# Nanobody edits against a PH domain-containing protein

An exposed strand poses a double chemical problem for a binder. Its backbone offers hydrogen bonds only to a well-aligned partner, while the nonpolar and charged side chains around it need very different neighbours. The target here, a PH domain-containing protein, presented such strands alongside a helix and a C-terminal tail.

Target sequence: MLREKELNIKPRIYKVEYILNVDGLVDEREIYFEAESNSEAIHKWVRYFHLDPYVSFVCCTEVPIQWN

Starting nanobody sequence: EVQLVESGGGLVQPGRSLTLSCAASGFTVSTSTIGWYRQAPGKQRELVAAISDSINFYADSVKGRFTISRDNAKNSIYLQMNSLRPEDTALYYCAKQEDSDEIVIIEDFFEYWGQGTQVTVSS

Every structure and every effect on binding came from a prediction model's assessment of the interface, with nothing measured. Numbering runs sequentially along each chain rather than by an antibody scheme. Residues labelled "target" belong to the target, and all others to the nanobody.

In the starting model, CDR3 ran along the strand carrying target Y32 and E34, while CDR2 met the tail at target I65 to N68. Each mutant was made from the running best, initially this starting design, and compared with it.

## I103R

In CDR3, I103 rested against target I13 and hydrogen-bonded through its backbone to target E34. Arginine was predicted to diminish binding, and the edit was dropped. The model could not place the mutant reliably, but a long, charged side chain probably suited the nonpolar contact poorly.

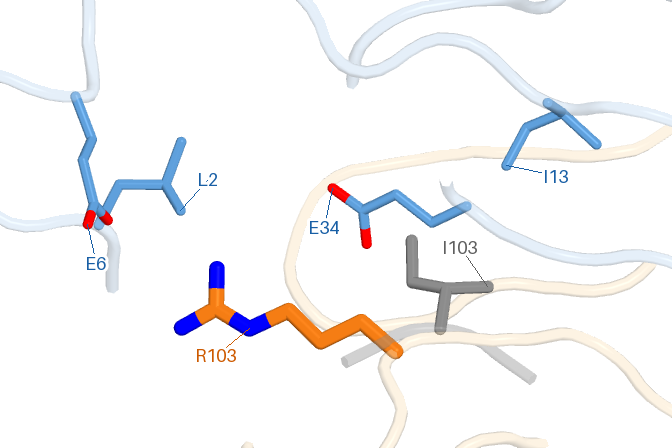
I103R near target L2, E6, I13 and E34, with the old side chain gray, the new one orange and target residues blue. Dashes in these pictures mark polar contacts in a single prediction; only those that persist from model to model count as bonds in the text.

## D108P

D108, also in CDR3, only grazed target Y48. With proline there, predicted affinity decreased, so the starting design stayed. No dependable pose emerged. Proline restricts the backbone and may have been awkward in this version of the loop.

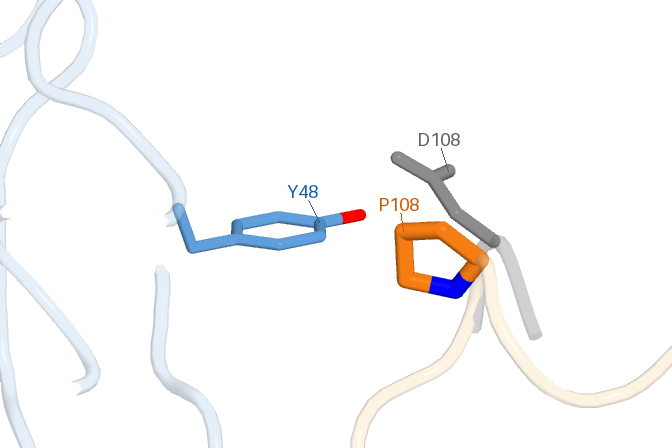
D108P laid onto the earlier design's pose, beside target Y48.

## F57W

The CDR2 residue F57 nestled against target I13, Y32 and I65. The tryptophan mutant was less likely to bind, by the model, and was set aside. Its placement was uncertain, though the double ring may have been too bulky.

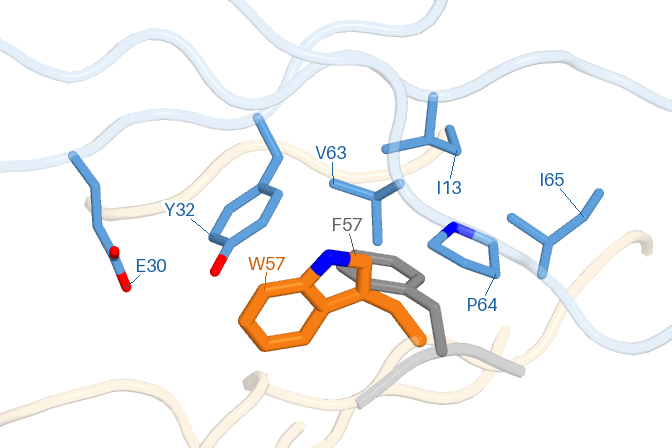
F57W superposed on the earlier design's pose, with target I13, Y32 and I65 among its neighbours.

## F57V

Valine replaced the same ring against target I13, Y32 and I65. This edit was expected to hurt and was not kept. The geometry was unresolved, but a short, branched side chain plausibly could not span those three partners.

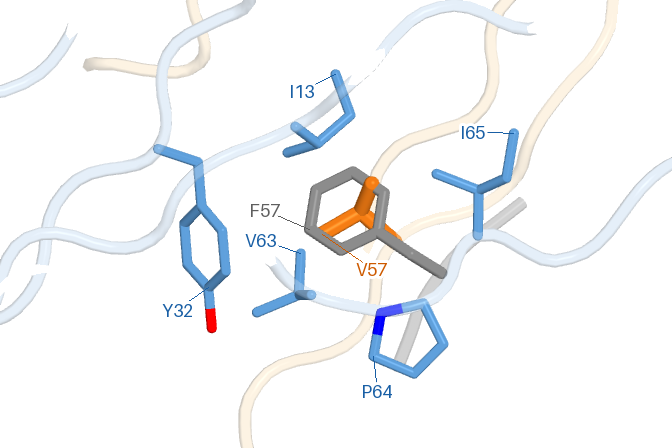
F57V among target I13, Y32, V63, P64 and I65.

## N56I

N56 paired its backbone with target Q66, and both touched and hydrogen-bonded to target N68. The isoleucine mutant was predicted to bind worse and was discarded. No reliable structure was available, although losing the polar amide was a possible cause.

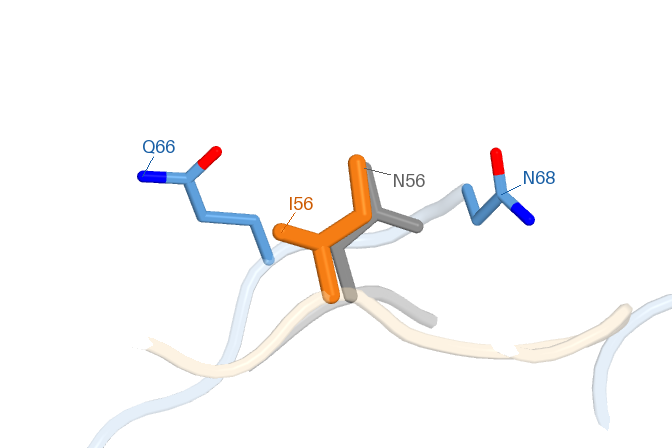
N56I beside target Q66 and N68.

## I55H and F109M

I55 in CDR2 contacted target P11, I13, I65, Q66 and W67, with a backbone hydrogen bond to target N68. F109 in CDR3 leaned on target Y48 in the helix. Together the edits lowered predicted affinity, and neither was retained. The pose was uncertain, and either edit could have disturbed a nonpolar contact.

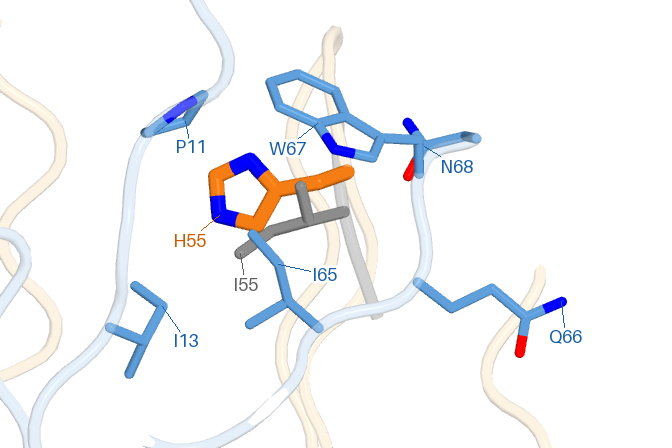
I55H amid target P11, I13 and I65 to N68.

## I55S and I105F

This mutant altered I55, in its cluster around target P11 and W67, and I105, which lay against target Y32 and paired with its backbone. The combination was predicted to diminish binding, leaving the running best unchanged. Without a trustworthy pose, lost nonpolar surface at serine and added bulk at phenylalanine were both plausible explanations.

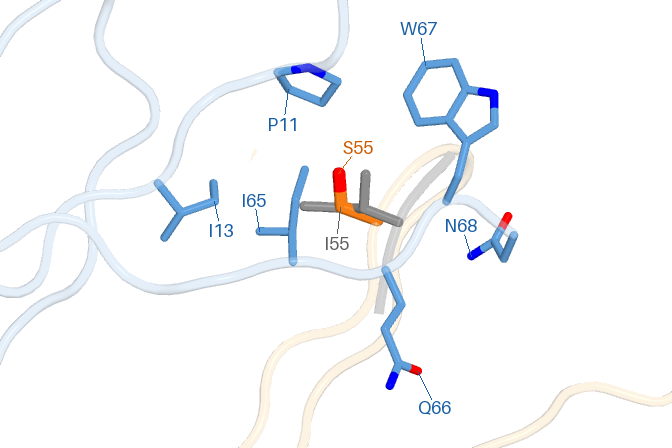
I55S laid onto the earlier design's pose, with target P11, I13 and I65 to N68.

## D101N

D101 in CDR3 made only glancing contact with target M1. Asparagine was predicted to boost binding, and this mutant became the running best.

N101 merely brushed target E34. Elsewhere, I106 gained contact with target F33 and D108 hydrogen-bonded to target Y48, while N56 lost its packing against target N68. Removing a negative charge near a target glutamate may have eased repulsion and let the acidic loop settle.

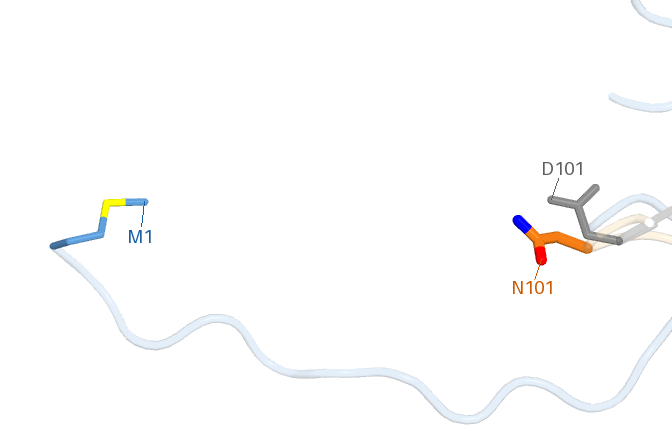
D101N with target M1.

## D53G and I106G

D53 in CDR2 scarcely reached target N68, whereas I106 in CDR3 pressed against target I31, F33 and Y48. With both changed to glycine, predicted affinity increased, and the pair joined D101N in the running best.

G53 formed a backbone hydrogen bond to target N68, and G106 only skimmed target E30 and I31. D108 gained a salt bridge to target R29, F109 reached target I31, and N56 again lay against target N68. The bonds from S52 and R70 to target N68 disappeared, as did the salt bridge from D60 to target K15. Glycine's backbone freedom may have let the loops reseat, but neither edit could be credited alone.

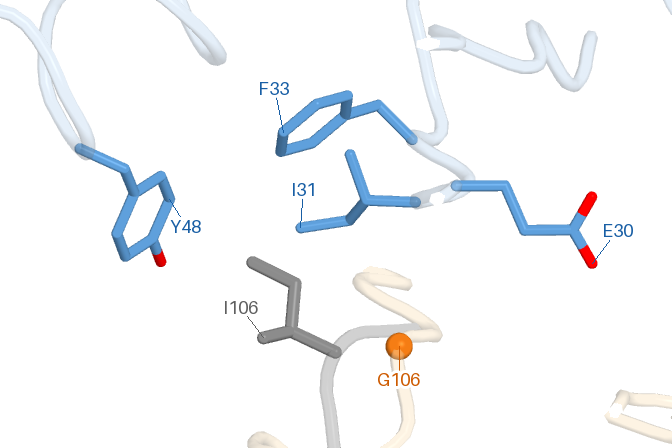
I106G near target E30, I31, F33 and Y48.

## S54G and F109L

S54 touched target W67 and hydrogen-bonded through its backbone to target N68, while F109 spanned target I31 and Y48. The mutant was far less likely to bind, by the model, and was dropped.

G54 kept its backbone pairing but lost target W67, and L109 hardly reached target Y48. I55 left target P11 and I13, while I103 picked up target I31, F33 and Y48. Trimming both loops apparently shifted the interface, with each edit's share unknown.

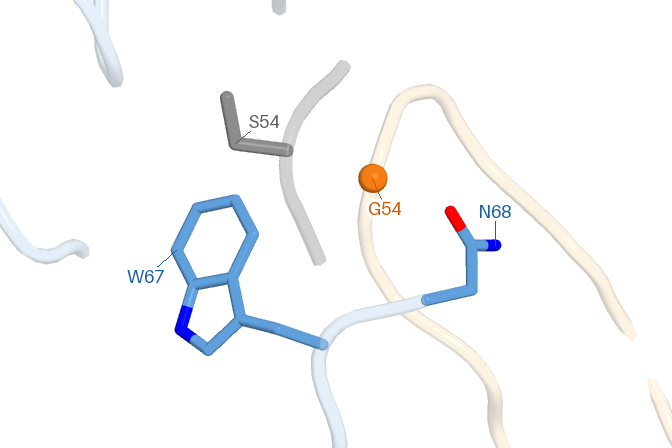
S54G beside target W67 and N68.

## D108P with D53G, D101N and I106G in place

In the running best, D108 formed a salt bridge with target R29. Replacing it with proline greatly increased predicted affinity, and the edit was carried forward.

P108 made only light contact with target F49. D60 regained its salt bridge to target K15, but I55 lost its contacts with target I13 and N68, and F57 lost target I65. These contacts did not explain so large a gain. Because the same edit had been expected to hurt the starting design, the intervening edits, perhaps the nearby G106, may have allowed a loop shape that proline could stabilize.

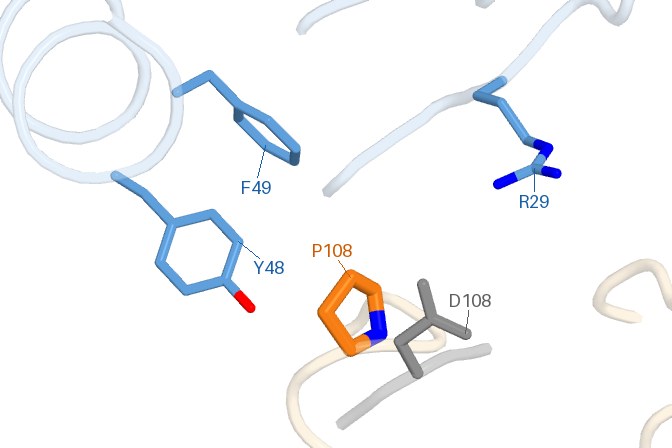
D108P with target R29, Y48 and F49.

## I55N and N56D

I55 now sat against target P11, I65 and W67, and N56 hydrogen-bonded to target Q66 and N68. The double edit was expected to hurt badly and was not adopted.

N55 retained only target I65. D56 still bonded to target N68 but lost the backbone pairing with target Q66. Added polarity in the nonpolar cluster, a new charge beside the tail, or both could have been responsible.

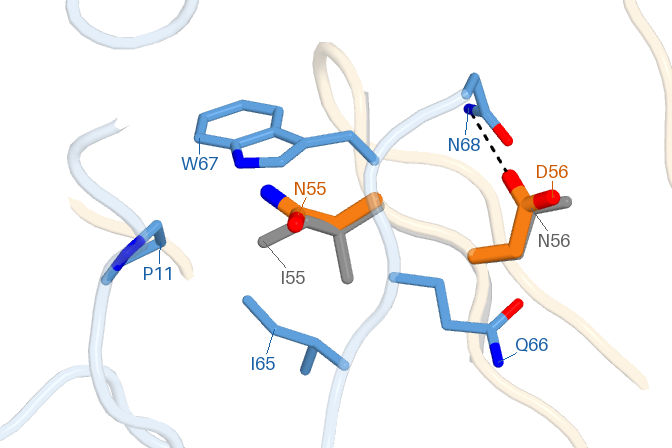
I55N and N56D with target P11 and I65 to N68.

## I105F

I105 met target Y32 through both side-chain contact and backbone pairing. Predicted affinity fell sharply with phenylalanine, so isoleucine stayed.

F105 preserved both interactions, so its own contacts offered no explanation. However, F57 traded target I13 for target V63, and the links from G53 to target N68 and D60 to target K15 broke. The larger ring may have displaced neighbouring parts of the interface.

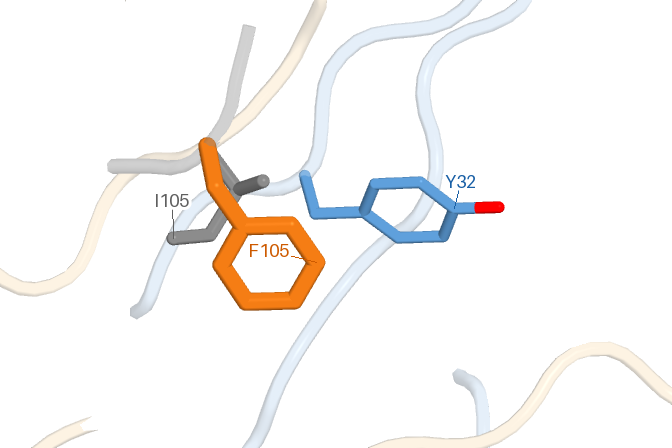
I105F against target Y32.

## I55D and N56F

These edits replaced I55, against target P11, I65 and W67, and N56, bonded to target Q66 and N68. The mutant was predicted to bind far worse and was set aside.

D55 exchanged the nonpolar cluster for a salt bridge to target K10. F56 touched target N68 without either hydrogen bond, and G53 and S54 lost bonds to the tail. The new charge pair apparently could not repay this loosening of CDR2.

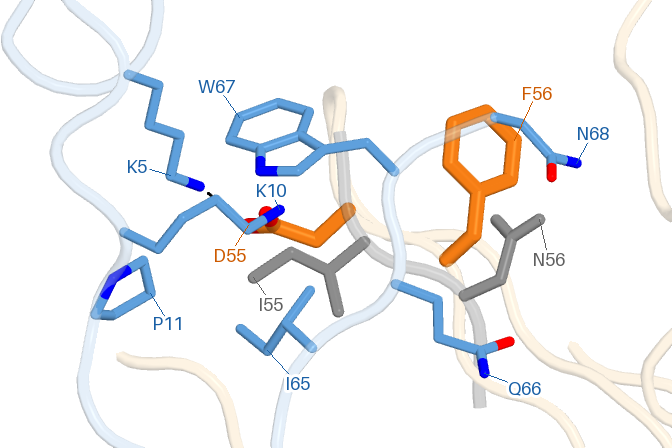
I55D and N56F with target K5, K10, P11 and I65 to N68.

## N56D and I103D

N56 held target Q66 and N68, while I103 touched target I13 and paired with the backbone of target E34. The two aspartates were predicted to diminish binding greatly, and neither was kept.

D56 retained both hydrogen bonds. D103 kept its backbone pairing but left target I13 and formed a salt bridge with target K44, which E102 lost. I105 also stopped packing against target Y32. Exchanging one salt bridge for another while shedding nonpolar contact was probably costly, although the edits' effects were not separated.

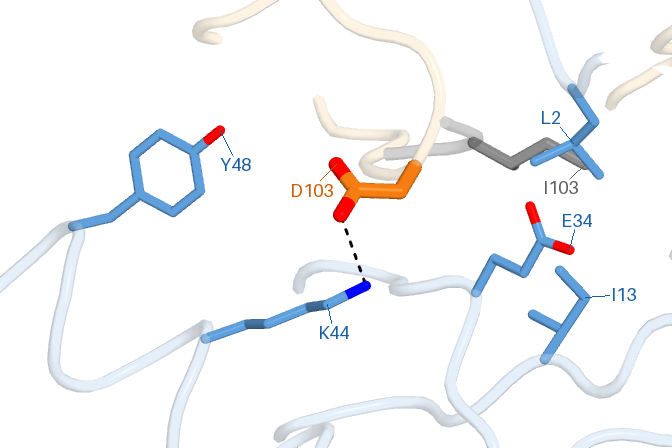
I103D with target L2, I13, E34, K44 and Y48.

## F57H

F57 lay against target I13 and Y32. By the model, histidine made binding much less likely, and the running best stood. No pose could be trusted. Taken with tryptophan and valine, this smaller, more polar ring suggested that the site preferred both the size and the nonpolar character of phenylalanine.

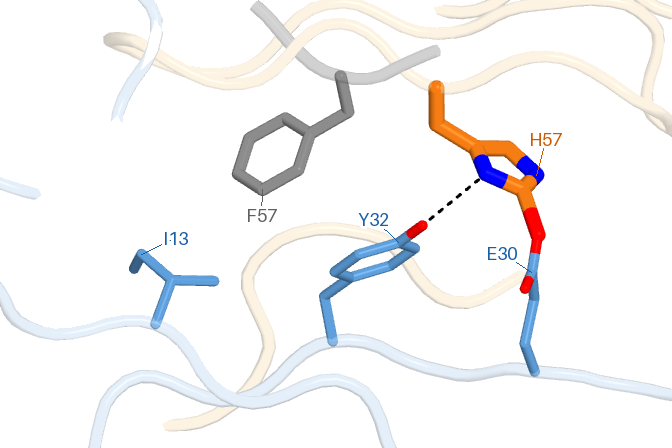
F57H near target I13, E30 and Y32.

## N56F

This edit changed only N56, the hydrogen-bonding partner of target Q66 and N68. Predicted affinity decreased, and asparagine was retained.

F56 kept the backbone pairing and spread across target Q66, W67 and N68, but the hydrogen bonds from positions 53 and 56 to target N68 were lost. As with isoleucine, nonpolar surface seemed a poor substitute for a polar contact.

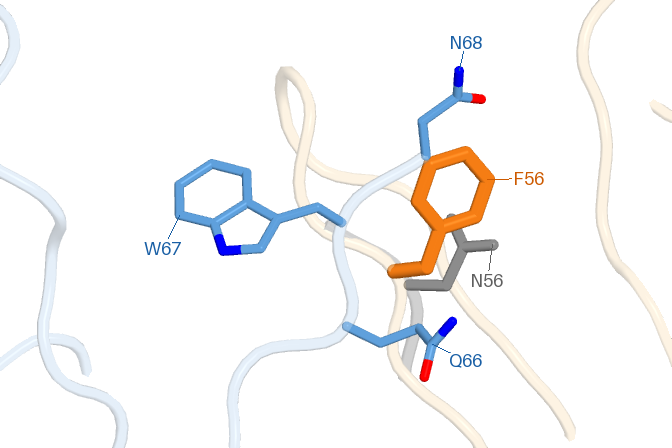
N56F beside target Q66, W67 and N68.

## I55H

Histidine alone replaced I55 against target P11, I65 and W67. The mutant was predicted to bind much worse and was not carried forward. H55 kept target I65 and W67 but lost target P11. A flat, polar ring probably fitted this cluster less well than isoleucine, consistent with the paired edits that put polar residues here.

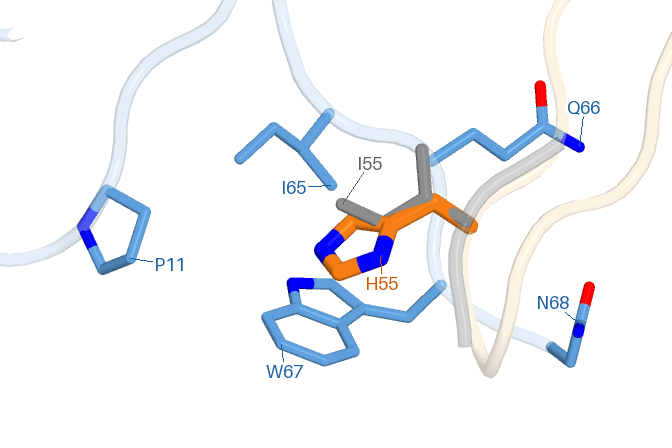
I55H with target P11 and I65 to N68.

## The overall best and what the predictions favored

The best design carried D53G, D101N, I106G and D108P. It was predicted to bind far better than the start, with a confidently modelled interface.

Final sequence: EVQLVESGGGLVQPGRSLTLSCAASGFTVSTSTIGWYRQAPGKQRELVAAISGSINFYADSVKGRFTISRDNAKNSIYLQMNSLRPEDTALYYCAKQEDSNEIVIGEPFFEYWGQGTQVTVSS

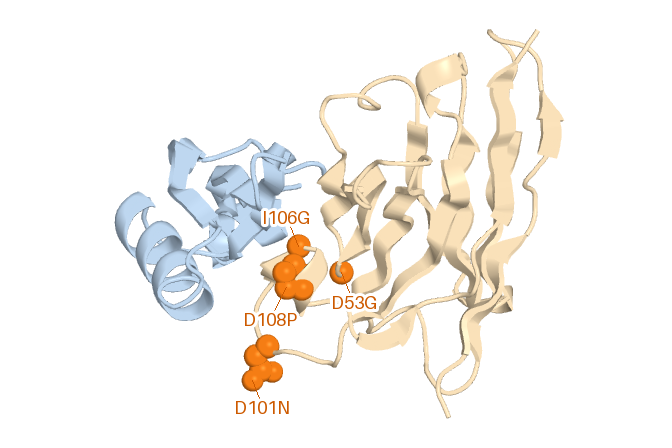
The whole final complex, with the target pale blue, the nanobody pale orange and side chains that differ from the start as orange spheres.

Along the target strand, the predictions favored backbone pairing from I103 and I105 to target E34 and Y32, supported by aliphatic side chains. V104 covered target F33, and the ring of F109 bridged target I31 and Y48, though neither was varied alone. Salt bridges from D60 and E102 to target K15 and K44 were present but untested.

Around the tail, they favored a branched nonpolar residue at 55, a hydrogen-bonding asparagine at 56 and phenylalanine at 57. For the surrounding loops, they preferred a neutral amide at 101, glycines at 53 and 106 as a pair, and proline at 108 once those edits were present.

The predictions argued against charge at 103, aromatic bulk at 105, polarity at 55, nonpolar residues at 56, a resized side chain at 57, and trimming 54 and 109 together. A new salt bridge did not raise predicted affinity where it replaced the nonpolar contacts of I55 or I103.